Scientist: A phenylalanine on a strand of the target sits in our site, between a helix bearing acidic side chains and a loop. The protein is an Arabidopsis alpha/beta-hydrolase superfamily member, possibly just one domain, and the binder is a nanobody.

The target sequence: MAASGSRNNRADEPGFVVQPKGEHRVIIVWLHDKDERSSDSLQFVEQLNLKNVKWICPSLVFPDSFIKGVGGLGMGAAVALHFATSCALNHYTINPRVVVGISGWLSNSGSLKRSIESASHGAPARAASQSIFITHGICDSVPHPCDCGEEAVLSLREAGFRDVKFTPFARFGPTTHENNRNVMVKSWLEEKLQLDVTIP

The starting nanobody: QVQLAETGGGLVQPGGARTLSCAASESISSNYVFGWYRQAPGKPRELVAEIFMRIVNGYGDSLKGRFTISRDNAANTVNLQMNNLAPEDTALYYCNAVRYSRASEEDYWGQGTQVTVSS

In silico complex, binder last:
Amino acid sequence: MAASGSRNNRADEPGFVVQPKGEHRVIIVWLHDKDERSSDSLQFVEQLNLKNVKWICPSLVFPDSFIKGVGGLGMGAAVALHFATSCALNHYTINPRVVVGISGWLSNSGSLKRSIESASHGAPARAASQSIFITHGICDSVPHPCDCGEEAVLSLREAGFRDVKFTPFARFGPTTHENNRNVMVKSWLEEKLQLDVTIP
Amino acid sequence: QVQLAETGGGLVQPGGARTLSCAASESISSNYVFGWYRQAPGKPRELVAEIFMRIVNGYGDSLKGRFTISRDNAANTVNLQMNNLAPEDTALYYCNAVRYSRASEEDYWGQGTQVTVSS
Repeated sequence: MAASGSRNNRADEPGFVVQPKGEHRVIIVWLHDKDERSSDSLQFVEQLNLKNVKWICPSLVFPDSFIKGVGGLGMGAAVALHFATSCALNHYTINPRVVVGISGWLSNSGSLKRSIESASHGAPARAASQSIFITHGICDSVPHPCDCGEEAVLSLREAGFRDVKFTPFARFGPTTHENNRNVMVKSWLEEKLQLDVTIP
Repeated sequence: QVQLAETGGGLVQPGGARTLSCAASESISSNYVFGWYRQAPGKPRELVAEIFMRIVNGYGDSLKGRFTISRDNAANTVNLQMNNLAPEDTALYYCNAVRYSRASEEDYWGQGTQVTVSS
């Protein structure tokens, strides 16, 4: 691979892990600048020639067609939702285009609107640009995670996330109900990301 | 099984307002998603608004802010408040309910009520 002098911003460039010289005692994550790539980080950390350090040089250059979303189920959904709101607050340099939360919750729901309003310039616009799909199993008893899904939706909308979809699903029973939920998530992602559709 | 009956349709002047009401035949609980749909002649049926618990969804940029869905649990009705009506809002309006249980998702539909906005 002829990487020298490439000017195409190869979006598929992987991150790098530099193994420690000698005993592994420290992990340092080195993030390249906005207009650089993980290979620039690699060059820098190798020039330091430090012993005992494992370097992780993640790529911050994302192809616009490959990494545009975050999602999860249960606790993974709660992490995905928290990450999305943190991106809107400019705690990270990326802002997901799509977010999927299956049976999750929003841990910062009580403060989110105030945080967006007091955050750095552009936070309301970053929130408004995200598309979020939350789905949750219907509840027959109290207390129940279903209320967490509703609370997450209402908190996001109040804070300025303009495209938040919610759909309940039948929580138990034959796999066809989970398939219906998954078909809804699949179709939503295909629409929001303009993906090629699968024809059965 | 739930039976749904729509009322409130009829002829309306442009710019006018109208409230559609959907009466359910049985007491309804938080396990229903209620929706109002409409179908203009020669067009596919489209979702106008839906309500689940405290979550309200409106659809279509031209409909936002003009159409509001609400639930009246005491009256056992689901209402659609329509404001600033225009001739393009002329359609047959349907009430829908989806009942979710642990093992099933069941659709119920009303017969529809016609709203006609004169030019």

Colleague: That is the target's Phe166, numbering straight along each chain without an antibody scheme. Every structure and outcome here is computed, and none rests on a binding measurement.

Scientist: Each candidate mutates the incumbent, our best binder so far. Take Tyr100Trp in CDR3, where the tyrosine rests against the target's Ile138, Pro168 and Phe169. Does it reduce affinity?

Colleague: Yes, predicted affinity falls. The candidate has no reliable pose, but the larger ring may fit that nonpolar patch poorly.

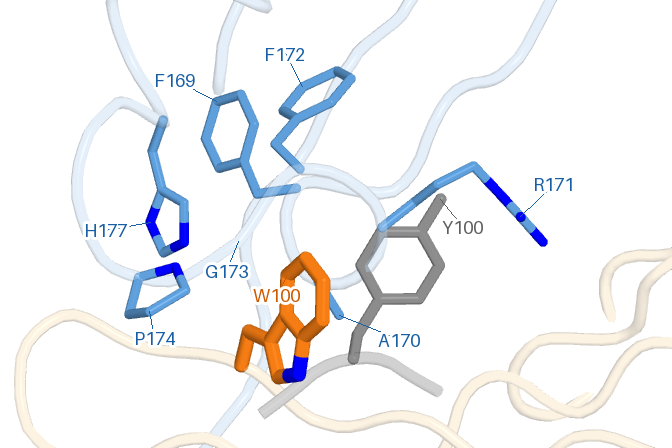
Tyr100Trp near target Phe169, Ala170 and His177, with the old side chain gray, the new one orange and target residues blue. These views use one predicted model apiece and draw its polar contacts as dashes; the text goes by what most predictions agree on, which may be fewer bonds.

Scientist: Glu50Met in CDR2 comes with Ser104Gly in CDR3. The glutamate grazes target Phe166, and the serine Ala170 and His177. What's the verdict?

Colleague: Unfavorable: weaker predicted binding, with no dependable pose. Such light contacts don't explain the loss, though glycine might loosen the loop.

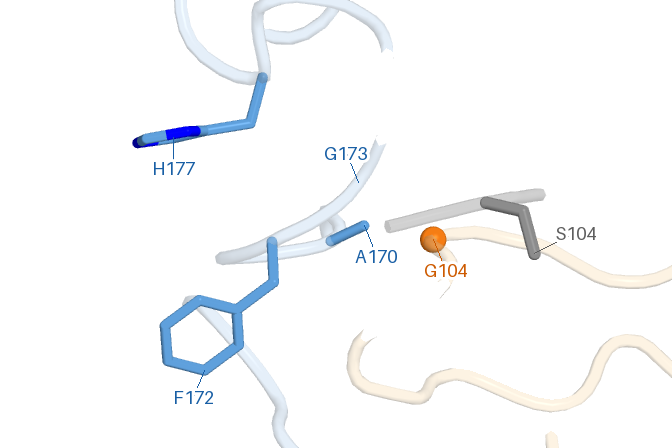
Ser104Gly near target Ala170, Phe172 and His177.

Scientist: Now Ser30Lys, Phe52Pro and Arg54Gly. In CDR1, Ser30 brushes target Ile138. In CDR2, Phe52 lies against Ile138, Phe166 and Pro168, while Arg54 touches Leu154 and forms a salt bridge and backbone hydrogen bond with Glu150. Keep, cut, or indifferent?

Colleague: Cut; predicted binding worsens sharply, and placement is uncertain. Losing an aromatic ring and a charge pair could both hurt, as could reshaping the backbone.

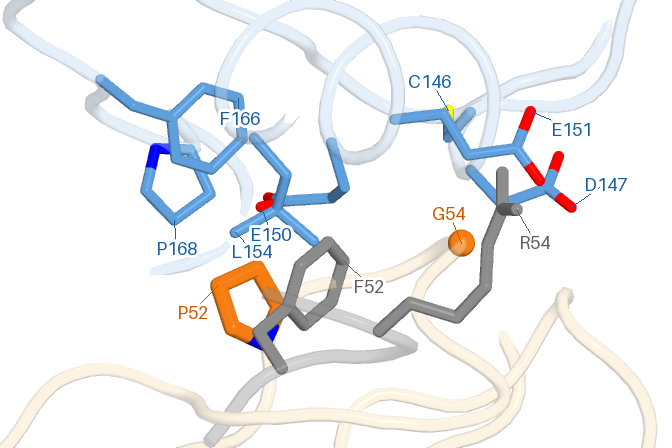
Phe52Pro and Arg54Gly near target Glu150, Leu154, Phe166 and Pro168.

Scientist: Phe52Asp replaces that same ring, together with Val56Met, where the binder's backbone hydrogen-bonds to target Arg157. Does affinity drop?

Colleague: Yes, steeply in the prediction, and no convincing pose emerges. A carboxylate probably suits those nonpolar neighbours badly, but methionine's share is unknown.

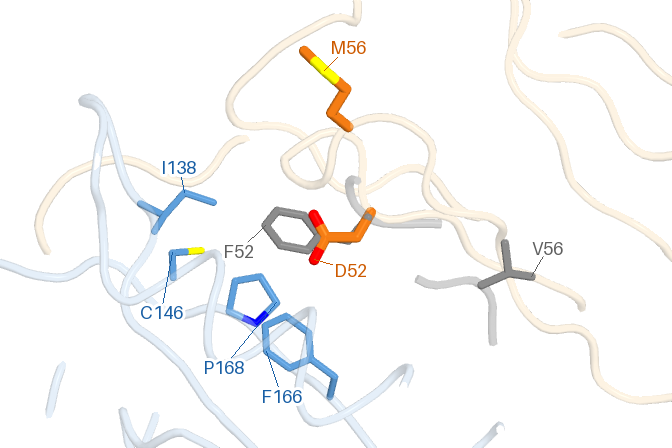
Phe52Asp and Val56Met, overlaid on the earlier pose, near target Ile138, Phe166 and Pro168.

Scientist: What about Arg54Tyr, Arg102Lys and Ala103Val? Arg54 pairs with target Glu150. In CDR3, Arg102 contacts Phe172, including a bond between their backbones, and Ala103 has a backbone hydrogen bond to His177.

Colleague: Unfavorable: much weaker computed binding, without a trustworthy pose. Tyrosine cannot keep the salt bridge, and branched valine might crowd the loop, but the effects can't be separated.

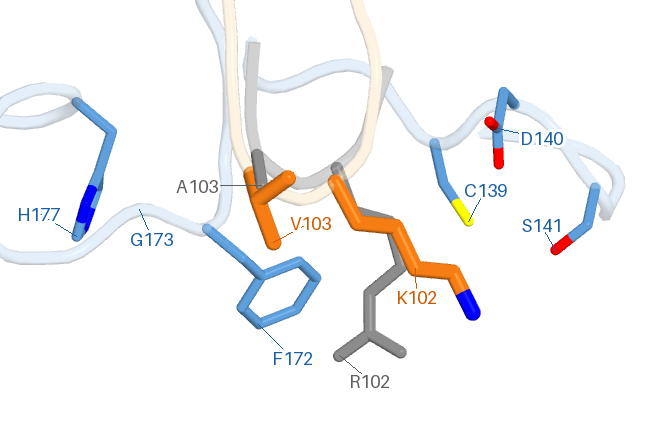
Arg102Lys and Ala103Val near target Cys139, Phe172 and His177.

Scientist: Give me a call on Tyr100Phe, Ser101Lys and Glu105Leu. Tyr100 covers the target's Pro168 patch, and Ser101 skims Ala170 and Arg171. Glu105 touches His177 and hydrogen-bonds to the backbone of Ala170.

Colleague: Cut; predicted binding is far worse, and the pose is unresolved. Leucine's side chain cannot make that hydrogen bond, and lysine brings positive charge near Arg171. Either could matter, so phenylalanine isn't necessarily at fault.

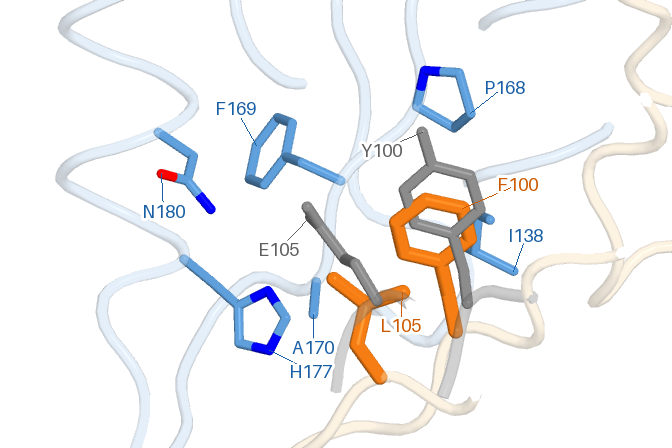
Tyr100Phe and Glu105Leu near target Ile138, Pro168, Ala170 and His177.

Scientist: Glu106Thr changes a CDR3 residue with no lasting target contact. Does it reduce affinity?

Colleague: Yes, expected affinity declines, with no reliable pose. The contacts offer no explanation; perhaps the glutamate supports the loop's shape or charge balance.

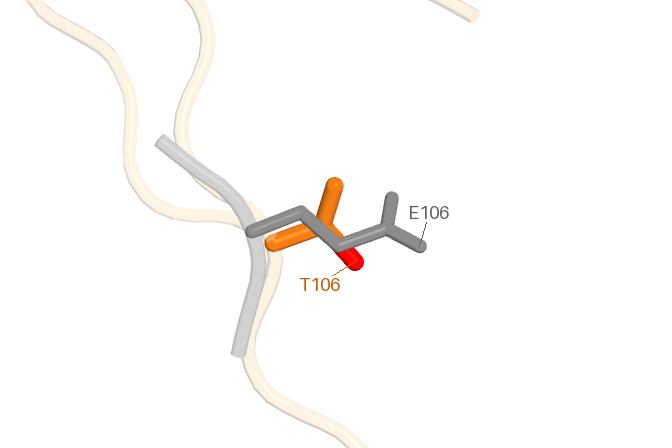
Glu106Thr, with no target residue close enough to show.

Scientist: Next are Val33Lys, Arg102Glu and Ala103Asp. Val33, in CDR1, leans on target Pro168, while Arg102 and Ala103 make their backbone bonds to Phe172 and His177. Your verdict?

Colleague: Favorable: stronger predicted binding, so this becomes the incumbent. Glu102 lies against target Cys139 and Phe172 and bonds backbone to backbone with both Arg171 and Phe172. Lys33 only grazes Thr167, and Asp103 brushes the loop around Gly173. A more acidic CDR3 may settle better beside Arg171, though no single mutation can take the credit.

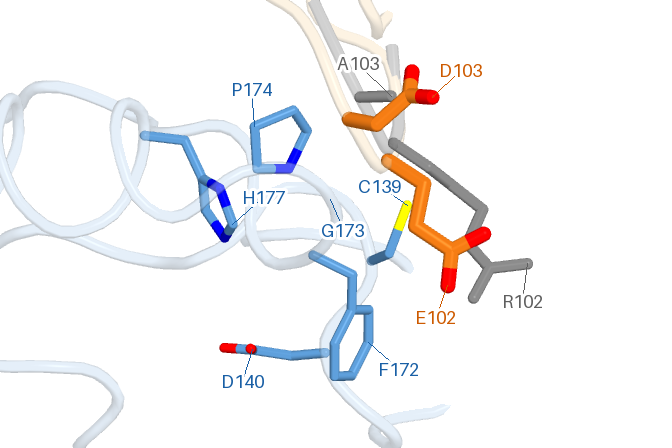
Arg102Glu and Ala103Asp near target Cys139, Phe172, Gly173 and His177.

Scientist: From that incumbent, take Lys33Ala and Tyr100Lys. Lys33 just reaches target Thr167, and Tyr100 still covers Ile138, Pro168 and Phe169. Keep or cut?

Colleague: Cut; modelled binding worsens and the pose is uncertain. Trading a ring for a charge on that nonpolar patch is a plausible cause, though alanine may contribute.

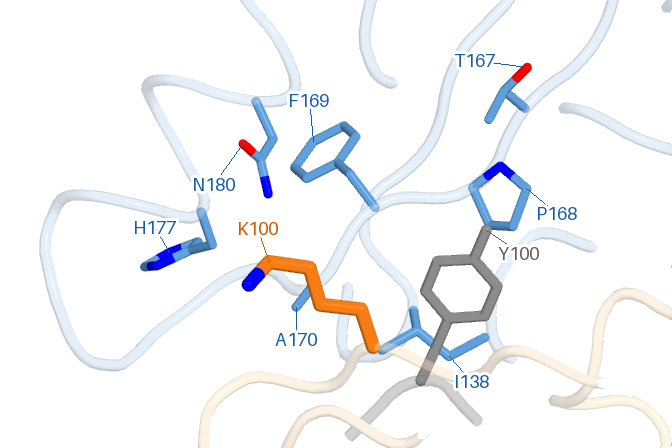
Tyr100Lys, overlaid on the earlier pose, near target Ile138, Pro168 and Phe169.

Scientist: Consider Phe52Asn, Ile55Val and Glu102Asp. Phe52 now touches target Cys146 too. Ile55, in CDR2, sits against Glu150, Val153 and Phe166, and Glu102 holds the loop at Arg171 and Phe172. Do they lower affinity?

Colleague: Yes, by a wide predicted margin, leaving no credible pose. All three side chains shrink, so even the conservative swaps may leave gaps.

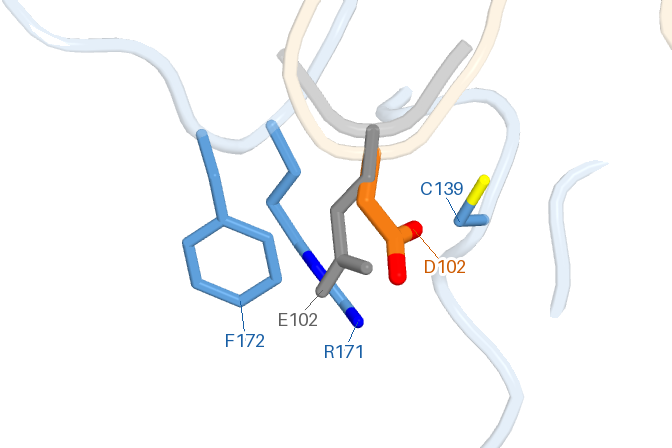
Glu102Asp near target Cys139, Arg171 and Phe172.

Scientist: Met53Arg comes alone. This CDR2 methionine rests on Cys146 and Glu150 of the target helix. What's the verdict?

Colleague: Favorable: predicted binding strengthens, and we carry it forward. Arg53 forms salt bridges with target Asp147 and Glu150, which neutral methionine cannot do, and that probably explains the gain. The binder's Arg54 gives up its packing and backbone bond with Glu150, while its Tyr59 gains contact with target Lys165.

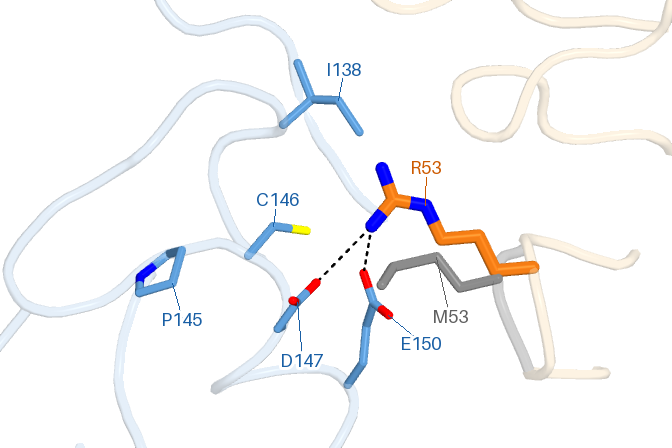
Met53Arg near target Cys146, Asp147 and Glu150.

Scientist: Your call on Phe52Val with Asn57Thr? Phe52 spans target Ile138, Phe166 and Pro168. Asn57, also in CDR2, touches Lys165 and hydrogen-bonds to Arg157 and the backbone of Phe166.

Colleague: Cut; computed binding weakens. Val52 keeps Phe166 and Pro168 but misses Ile138, and Thr57 merely rests on Phe166. Less nonpolar coverage and the lost hydrogen bonds seem to outweigh the contacts Arg53 gains nearby.

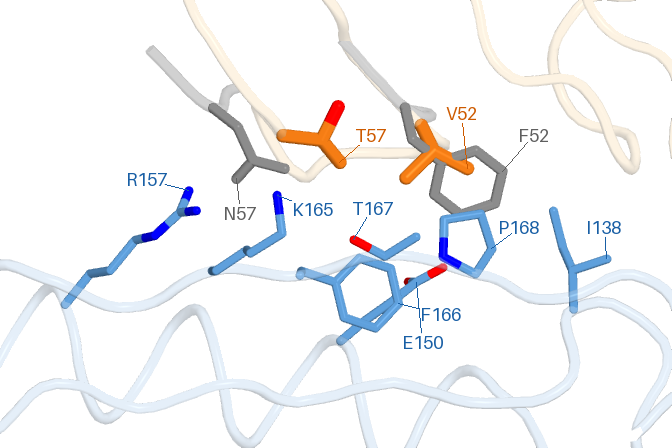
Phe52Val and Asn57Thr near target Ile138, Arg157, Phe166 and Pro168.

Scientist: Then Asn31Tyr and Arg53Tyr. Asn31, in CDR1, touches target Ile138, and Arg53 bridges Asp147 and Glu150. Does affinity suffer?

Colleague: Yes, heavily in the prediction, and no firm pose remains. Removing the charge that complements those acids is a likely cause, though a bulky ring at position 31 might also interfere.

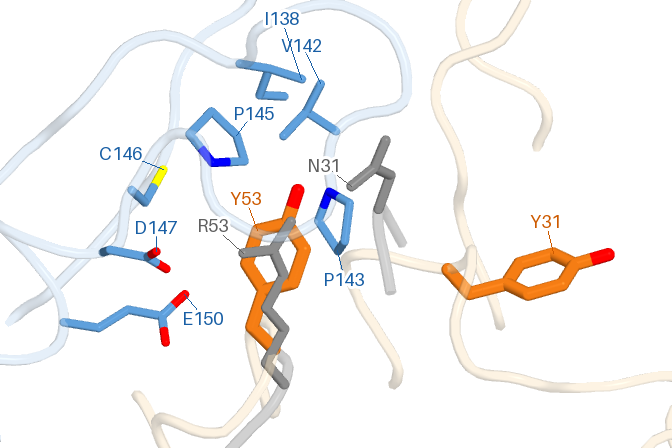
Arg53Tyr and Asn31Tyr near target Ile138, Asp147 and Glu150.

Scientist: How about Gly58Asp and Ser101Thr? Gly58, in CDR2, has no steady partner, and Ser101 lightly touches target Ile138, Cys139 and Ala170.

Colleague: Favorable: stronger predicted binding, making this the incumbent. Asp58 grazes target Lys165, Thr101 keeps serine's light contacts, and the binder's Glu105 gains a hydrogen bond to target Asn180. Charge attraction or steadier loops could help, but these small changes don't settle which mutation matters.

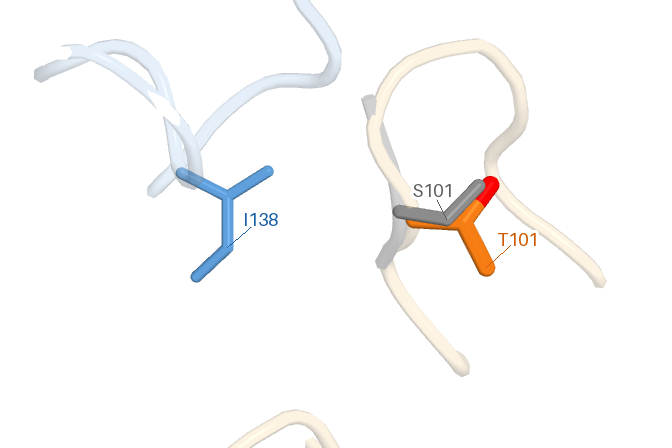
Ser101Thr beside target Ile138.

Scientist: Now Lys33Ala, Asp58Thr and Tyr100Leu. The first two positions brush target Thr167 and Lys165 respectively, and Tyr100 covers its usual patch. Keep, cut, or indifferent?

Colleague: Cut; predicted binding worsens greatly. Leu100 touches the same residues as tyrosine, but Ala33 and Thr58 make no steady contact, and the binder's Asn57 and Tyr59 both leave Lys165. Losing that strand contact may matter, and leucine may cover its patch less fully.

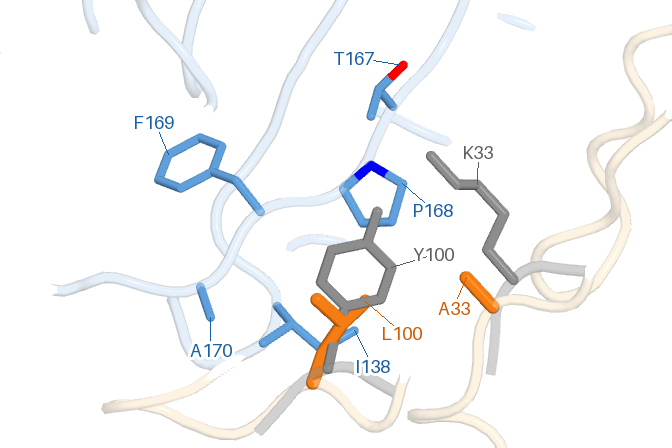
Tyr100Leu and Lys33Ala near target Ile138, Thr167, Pro168 and Phe169.

Scientist: Phe52Asn is paired here with Asp58Glu. The ring contacts target Ile138, Phe166 and Pro168, and the aspartate skims Lys165. Is affinity reduced?

Colleague: Yes, modelled affinity drops. Glu58 still skims Lys165. Asn52 keeps Phe166 and Pro168 and adds a hydrogen bond to the Phe166 backbone, but loses Ile138, as valine does. A new polar bond apparently doesn't replace the ring's coverage, although Glu58 could share the blame.

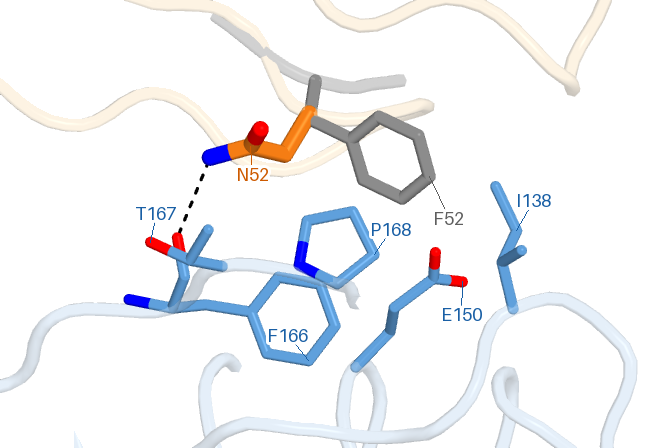
Phe52Asn near target Ile138, Phe166 and Pro168.

Scientist: What's the verdict on Ile55Pro and Thr101Ala? Ile55 nestles among target Glu150, Val153, Leu154 and Phe166, while Thr101 brushes Ile138, Cys139 and Ala170.

Colleague: Unfavorable: far weaker predicted binding. Pro55 has no steady contact, and Ala101 no longer reaches Cys139. The binder's Phe52 loses Ile138, and its Val56 loses the bond to Arg157. Proline probably distorts CDR2, and salt bridges gained by the binder's Glu50 and Arg54 don't compensate.

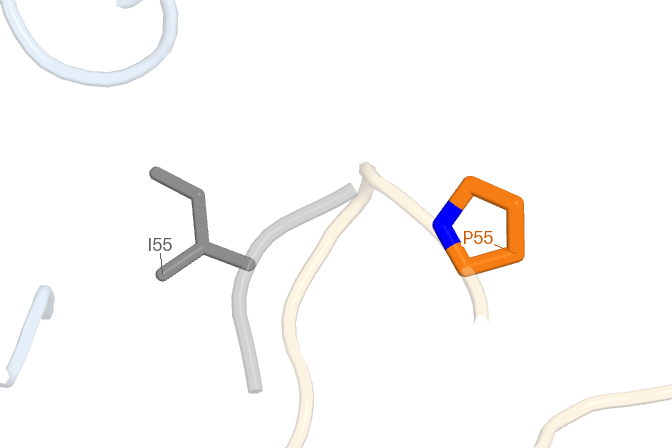
Ile55Pro, with the old binder overlaid on the new pose and no target residue close enough to show.

Scientist: Give me a call on Asn57Leu. The asparagine touches target Lys165 and hydrogen-bonds to Arg157 and the Phe166 backbone.

Colleague: Cut; expected binding worsens. Leu57 lies against Phe166 and Pro168 but makes neither hydrogen bond, and the binder's Tyr59 and Glu105 lose their respective holds on Lys165 and Asn180. Together with the threonine result, this suggests the position needs asparagine's amide more than nonpolar bulk.

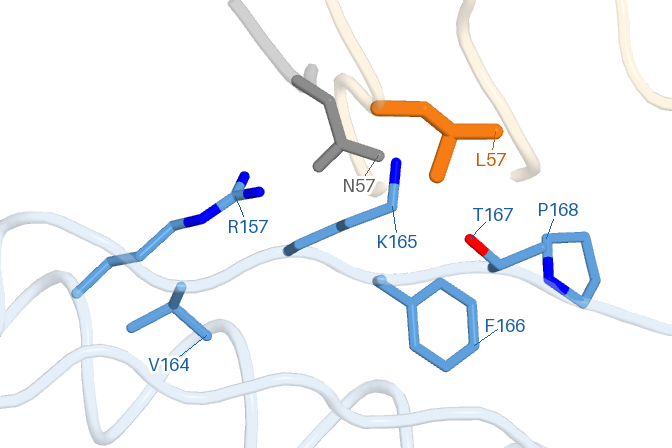
Asn57Leu near target Arg157, Lys165, Phe166 and Pro168.

Scientist: Which design comes out best overall?

Colleague: The one carrying Val33Lys, Met53Arg, Gly58Asp, Ser101Thr, Arg102Glu and Ala103Asp. It is predicted to bind far better than the start, with moderate confidence in its interface.

Its sequence: QVQLAETGGGLVQPGGARTLSCAASESISSNYKFGWYRQAPGKPRELVAEIFRRIVNDYGDSLKGRFTISRDNAANTVNLQMNNLAPEDTALYYCNAVRYTEDSEEDYWGQGTQVTVSS

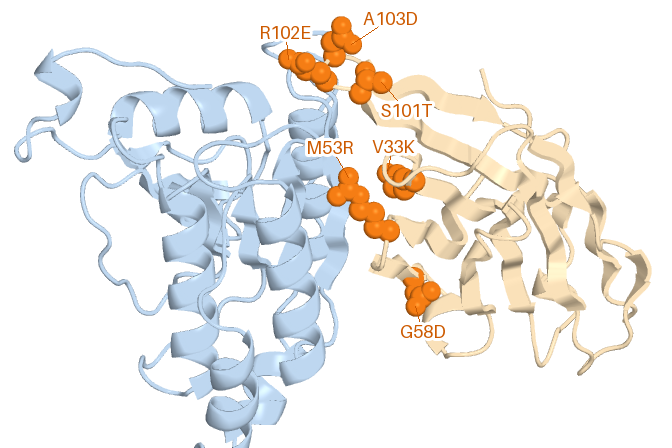
The whole final complex, with the target pale blue, the binder pale orange and side chains that differ from the start as orange spheres.

Scientist: So what does this target want from a binder?

Colleague: The predictions favor nonpolar coverage with polar partners around it. The binder's Phe52 and Tyr100 put aromatic rings on target Ile138 and Pro168, while Ile55 fits between Phe166 and the helix. Position 53 does best with arginine facing Asp147 and Glu150, and position 57 with asparagine bonding to Arg157 and the Phe166 backbone. In CDR3, Glu102 meets the target's Arg171 backbone, and Glu105 bonds to Ala170 and Asn180. The evidence is clearest for Arg53 and Asn57, whose positions are also changed alone.

The predictions argue against tryptophan at 100, leucine at 57 and threonine at 106. Less firmly, since these come in combinations, they disfavor small or charged replacements for the two rings, proline at 52 or 55, and removing the positive charge that faces the acidic helix.